The starting design is a 126-residue nanobody (VHH) with no well-defined position on its target, a putative pterin-4-alpha-carbinolamine dehydratase from Modestobacter. All structures and outcomes here come from a prediction model, not from measurement, and real binding may differ.

Target sequence: MARRILLNPDELSDALEELPEWAGDVHGIHRRVKGIDFRSAARCVTALADVAEELDHHPDVEISYGNLTVHLITHSVDGVTELDVEFARRADVHLDDAGETA

Starting nanobody: QVQLVESGGGLVQAGDSLRLSCAASGRTFDHAAMGWFRQALGKEREFVAVISWRGRRTYYTDSVKGRFTISRDNAKNTVYLQMNSLKPEDTAVYYCARLQPGVALSEREDEDFYYWGQGTQVTVSS

Here is the predicted structure of the unmutated complex.
Amino acid sequence: MARRILLNPDELSDALEELPEWAGDVHGIHRRVKGIDFRSAARCVTALADVAEELDHHPDVEISYGNLTVHLITHSVDGVTELDVEFARRADVHLDDAGETA
Amino acid sequence: QVQLVESGGGLVQAGDSLRLSCAASGRTFDHAAMGWFRQALGKEREFVAVISWRGRRTYYTDSVKGRFTISRDNAKNTVYLQMNSLKPEDTAVYYCARLQPGVALSEREDEDFYYWGQGTQVTVSS
């Protein structure tokens, strides 16, 4: 079960081994989908909303200039947590699908 | 800052094997993906291989797949390139480099690598 426990740099590096599309450090991780039209990005964000409700955890999302960027940090503890990593894992299903149509 | 020293190059014959090493001096490889590049005389430097921090993910340029193996020993702060079935076309100076933090491994470009070493010459005669 994912929890709001801060990851140290070693733990985050271990998690990112399984998340090759994500980058960052203990202060935040992100994934960018390039070459995506606005409507497709909006549909992807709607799917991410389902993940956010399931986890009670919400990303910061940017749609700009043919890019959809998802940023993850647990603001309440000012760092990347296990919950951020779990969100990223679930989000990849939707982000991979959106990237295929880009 | 990380300083990288390549070693293990030399003159060998086609079909031979050679193992290159890349050792950090100063700061460690901590949490870094590491890559090997090569530059033949008169050509641009080209990507050869990259390995993730824990070594569970590796990527190779097509011309070396099945012949070269990248690996790492984090306890020794060392990255290796095992080169089998060497061809004259593999003749180059080989460099290791660290992938810039903040770049996703799957999104890497050659320009995202830094802290280049001095290189080690590999010459493969026919």

Numbering runs sequentially along each chain rather than following an antibody scheme. Every change is made in the nanobody, and each candidate is built on and compared with the current lead, initially the starting design.

## Candidate 1: CDR1 and CDR3

With H31->N/R108->Y, predicted binding is weaker. CDR1 trades a histidine for a small amide, and CDR3 trades a positive charge for an aromatic ring. Neither version docks reliably, so contacts cannot explain the difference.

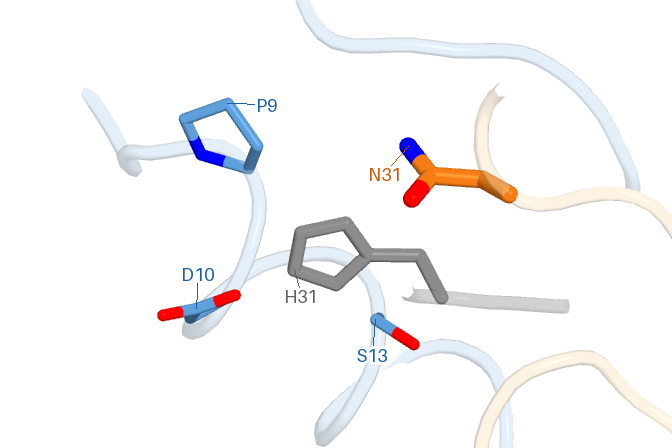
H31->N near target P9, D10 and S13, with the old side chain gray, the new one orange and target residues blue. Dashes in these pictures mark polar contacts in a single prediction; the discussion ignores those that don't recur across predictions.

## Candidate 2: CDR2 and CDR3

R54->K/R57->K/E109->R underperforms in silico. The CDR2 lysines keep their positions positive but offer fewer hydrogen-bond donors than arginine, while CDR3 position 109 reverses its charge. The placement remains uncertain.

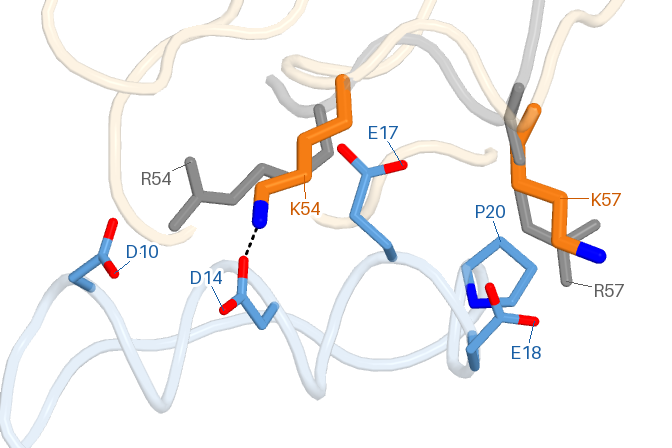
R54->K/R57->K with target D10, D14, E17, E18 and P20.

## Candidate 3: position 31

H31->R alone is predicted to bind more weakly. A long, positive side chain in CDR1 is not enough to settle the nanobody on the target.

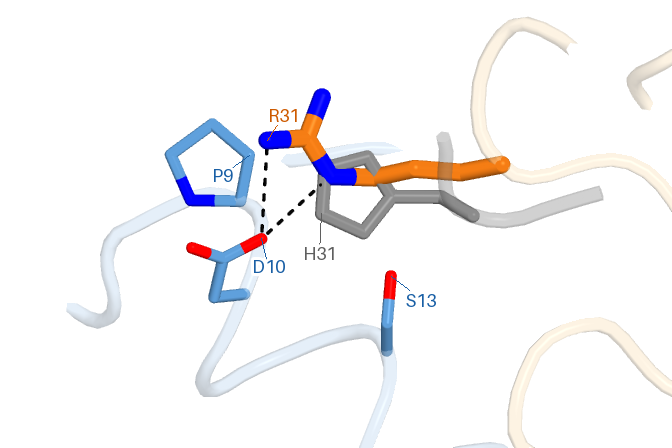
H31->R with target P9, D10 and S13.

## Candidate 4: hydrophobic side chains

R54->M/G102->V/V103->I is predicted to destabilize the complex. It removes a charge from CDR2 and adds branched bulk to CDR3, and no dependable interface emerges.

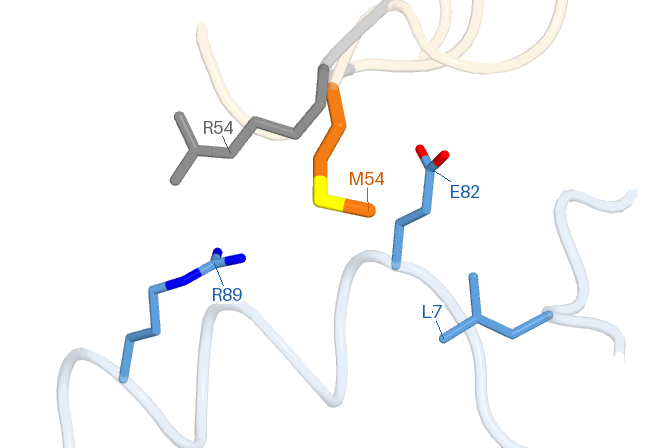
R54->M with target L7, E82 and R89, the old binder overlaid on the new pose.

## Candidate 5: added glutamates

Predicted binding is weaker for Y59->E/A104->E/S106->T. CDR2 and CDR3 each gain a negative charge, which may suit this acid-rich target poorly, though without a reliable pose that is only a guess.

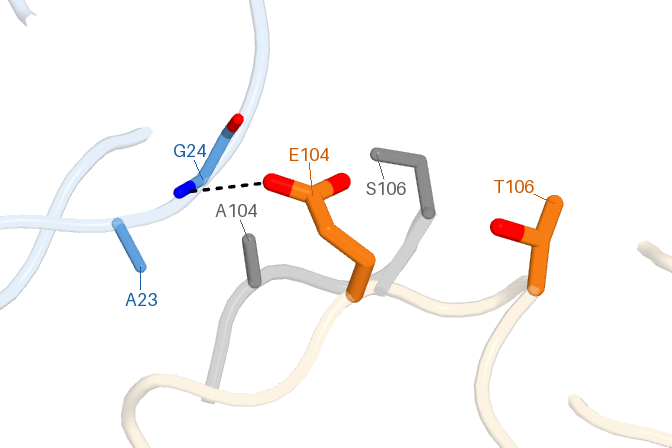
A104->E/S106->T with target A23 and G24, the old binder overlaid on the new pose.

## Candidate 6: neighbours in CDR3

S106->M/E107->H underperforms the starting design in silico. A small hydroxyl group and an acid give way to a flexible hydrophobic chain and an imidazole ring. Again, there are no trustworthy contacts to interpret.

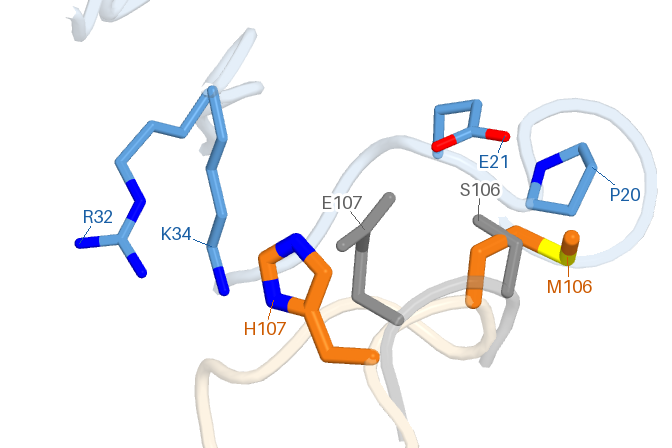
S106->M/E107->H with target P20, E21, R32 and K34.

## Candidate 7: neighbours in CDR2

W53->Y/R54->K is predicted to bind more tightly and becomes the current lead. The nanobody now takes a defined position, with CDR2 against an acidic target helix. Its K54 forms salt bridges with target D10 and D14, lies against S13, D14 and E17, and hydrogen-bonds to E17 through its backbone. Its Y53 only grazes S13 and E17.

Lysine complements this surface, but arginine is positive too, and R54->K also appears in candidate 2. The smaller ring at 53 may help the loop fit, though neither change is tested alone.

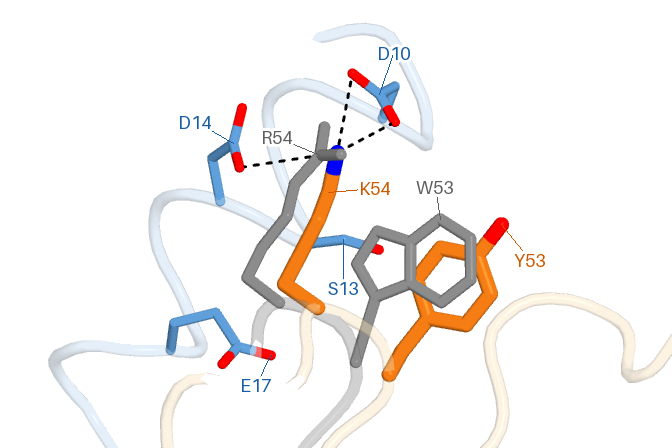
W53->Y/R54->K with target D10, S13, D14 and E17.

## Candidate 8: glycines and a ring

For S52->G/V103->F/S106->G, predicted binding is much weaker. In the current lead, binder S52 hydrogen-bonds to target E17, S106 hydrogen-bonds to target E21 and the P20 backbone, and V103 just brushes target A23. The defined pose is now lost. Removing both hydroxyls and loosening the loops is a plausible cause, but the bulky phenylalanine could also contribute.

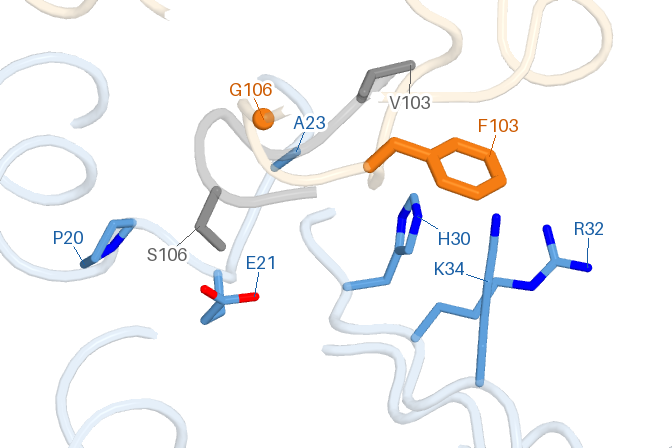
S106->G/V103->F with target P20, E21, A23, H30, R32 and K34.

## Candidate 9: positions 53, 55 and 107

Y53->P/G55->N/E107->D is predicted to destabilize the complex. In CDR3, E107 sits near the like-charged target E21, whereas the shorter D107 forms salt bridges with target R32 and K34. Binder positions 53 and 55 keep their faint contacts, but neighbouring R56 loses its salt bridge and hydrogen bond to target D14. A reshaped CDR2 may cost more than the new ion pairs return.

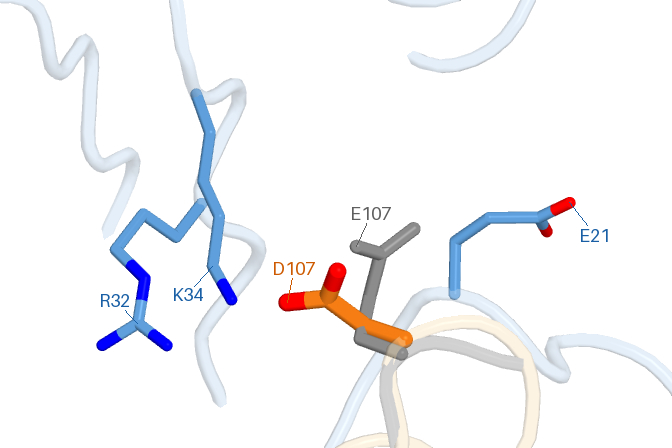
E107->D with target E21, R32 and K34.

## Candidate 10: positions 55 and 57

G55->V/R57->E underperforms by a wide margin in silico, and the nanobody no longer docks reliably. In the current lead, R57 pairs with target E18, hydrogen-bonds to the E17 backbone and rests on E17 and P20. Glutamate would face those acids with a like charge. Valine may also strain the loop at G55, which has little contact of its own.

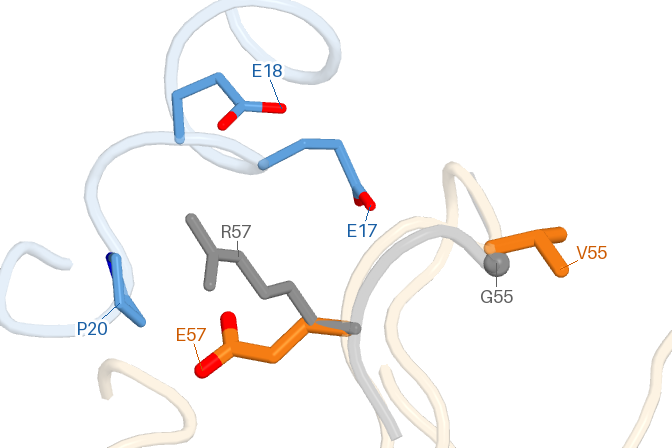
G55->V/R57->E with target E17, E18 and P20, the variant overlaid on the earlier design's pose.

## Candidate 11: positions 31 and 106

H31->R/S106->T is predicted to stabilize the complex, and both changes are carried forward. Binder R31 rests on target P9, as histidine did. T106 keeps serine's hydrogen bonds to target P20 and now packs against E21 as well, although the hydrogen bond to E21 is absent in this model. Threonine's extra methyl group may improve the fit.

Both changes appear in earlier candidates that underperform, so their value probably depends on context, such as an already seated CDR2.

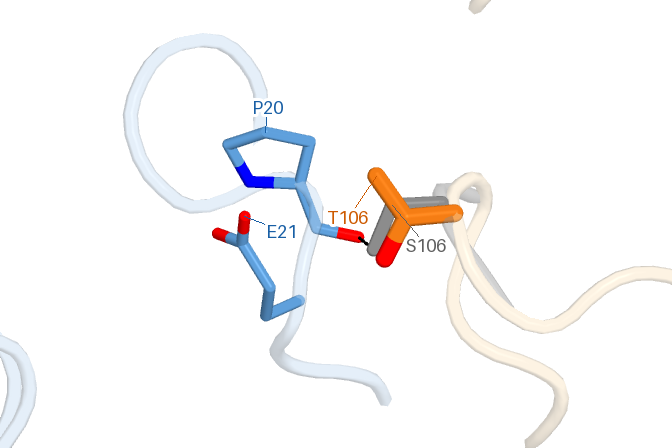
S106->T with target P20 and E21.

## Candidate 12: position 99

With L99->K, predicted binding is stronger, making this the current lead. Neither side chain at this CDR3 position makes steady contact with the target, but binder L105 gains packing against target P20. The effect is presumably indirect, through loop shape or overall charge.

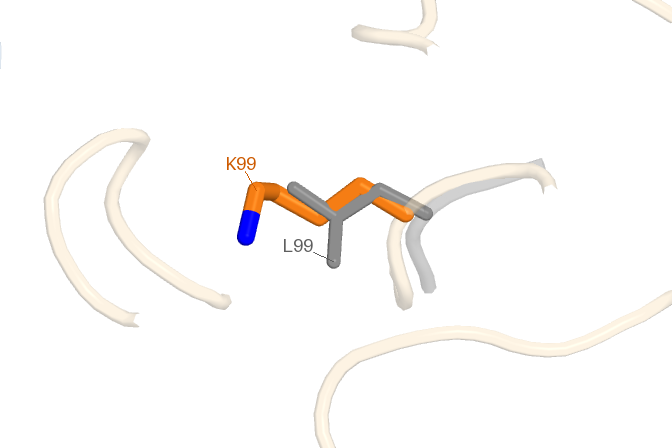
L99->K, with no target residue close enough to be drawn.

## Candidate 13: positions 59 and 106

Y59->H/T106->P is predicted to bind far more weakly. In the current lead, Y59 lightly touches target P20, while T106 packs against P20 and E21, with a backbone hydrogen bond to the first and a side-chain one to the second. Proline has neither a backbone NH nor a hydroxyl, which could explain why the pose is lost. The histidine's share is unknown.

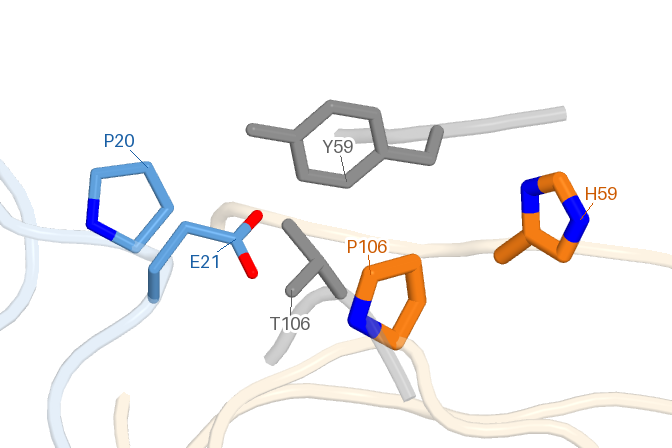
Y59->H/T106->P with target P20 and E21.

## Candidate 14: three charged substitutions

R57->K/E109->R/Y114->D outperforms the current lead in silico and replaces it. Binder K57 keeps the salt bridge with target E18, giving up arginine's hydrogen bond to the E17 backbone but packing along E17 and E18. Binder Y59 now settles onto target P20.

In CDR3, positions 109 and 114 previously have no steady contact. D114 still has none, and R109 approaches the like-charged target K34, which looks unfavorable. Closer CDR2 packing may account for the gain, but no change is isolated.

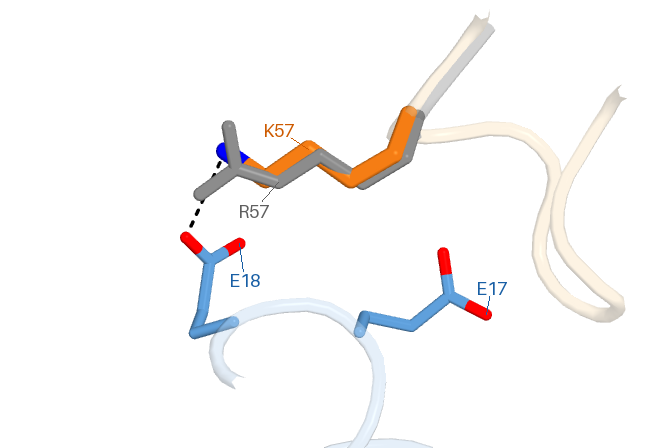
R57->K with target E17 and E18.

## Candidate 15: three ring side chains

Predicted binding is much weaker with Y53->F/R56->P/T106->Y, and no reliable pose remains. In the current lead, R56 forms salt bridges with target D14 and E18 and a backbone hydrogen bond to E17. Proline can supply neither the charge nor the backbone donor. Tyrosine may also be too large for T106's place against target P20 and E21, while Y53, packed on target S13, loses its hydroxyl. Any of these could contribute.

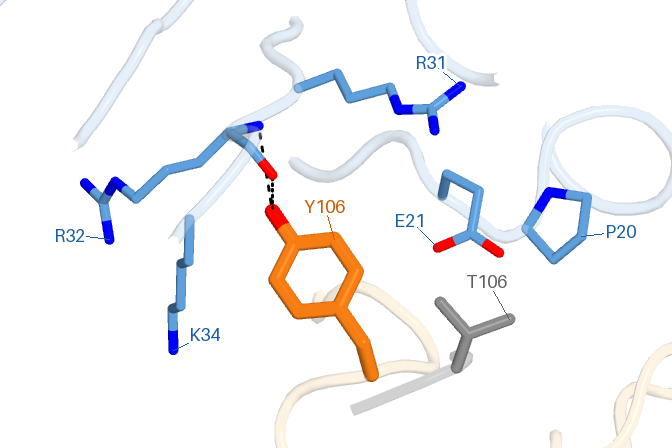
T106->Y with target P20, E21, R31, R32 and K34.

## Candidate 16: position 55

G55->P is predicted to destabilize the complex severely. Binder G55 only skims target E17, yet this single change abolishes the defined pose. Glycine probably permits a backbone turn that positions its neighbours K54 and R56. That would fit the valine and asparagine candidates too, since asparagine, often tolerated in such turns, is the only replacement that keeps a pose.

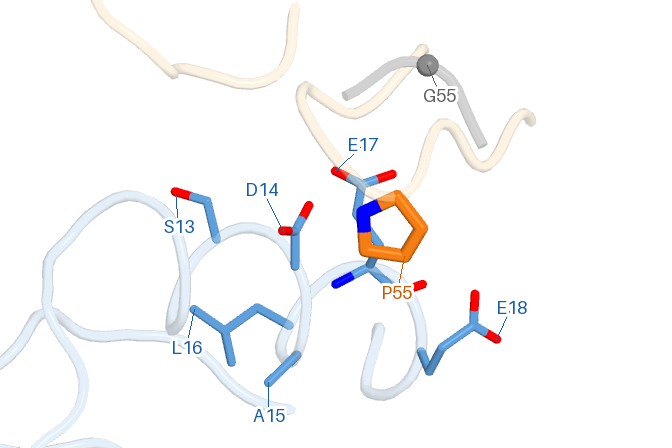
G55->P with target S13, D14, A15, L16, E17 and E18, the variant overlaid on the earlier design's pose.

## What this target favors

The best design is candidate 14, which carries H31->R/W53->Y/R54->K/R57->K/L99->K/S106->T/E109->R/Y114->D. Its predicted binding is far stronger than that of the starting design, and its interface is modelled with confidence.

Final nanobody: QVQLVESGGGLVQAGDSLRLSCAASGRTFDRAAMGWFRQALGKEREFVAVISYKGRKTYYTDSVKGRFTISRDNAKNTVYLQMNSLKPEDTAVYYCARKQPGVALTERRDEDFDYWGQGTQVTVSS

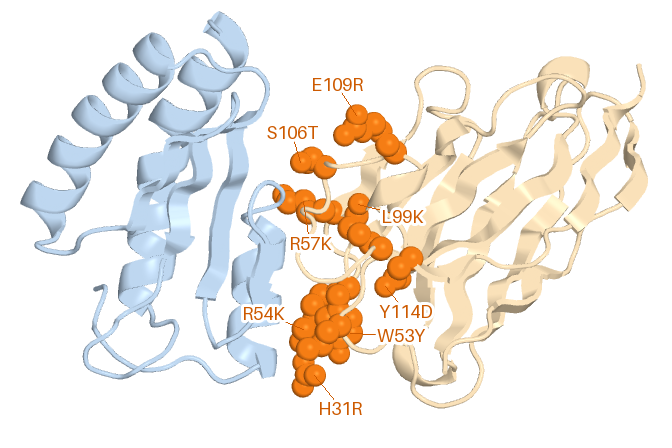
The whole final complex, with the target pale blue, the binder pale orange and side chains that differ from the start as orange spheres.

The predictions favor a positive CDR2 against the target's acidic helix. Binder K54 pairs with target D14, R56 with D14 and E18, and K57 with E18. Target E17 is central, accepting hydrogen bonds from the S52 hydroxyl and the backbone at binder positions 53, 54 and 56. Binder Y53 covers target S13, R31 rests on P9, and position 55 does best as glycine.

At the target's P20 and E21 loop, the predictions favor close packing from binder Y59, A104 and L105, with a small hydroxyl-bearing residue at 106. Further along, the binder's G102 backbone hydrogen-bonds to target H30, and its acidic E107 pairs with target K34.

The predictions disfavor proline at binder position 55 most clearly. Evidence from combined changes also argues against an acid at 57, loss of the hydroxyl at 52, proline at 53, 56 or 106, and glycine or a bulky side chain at 106.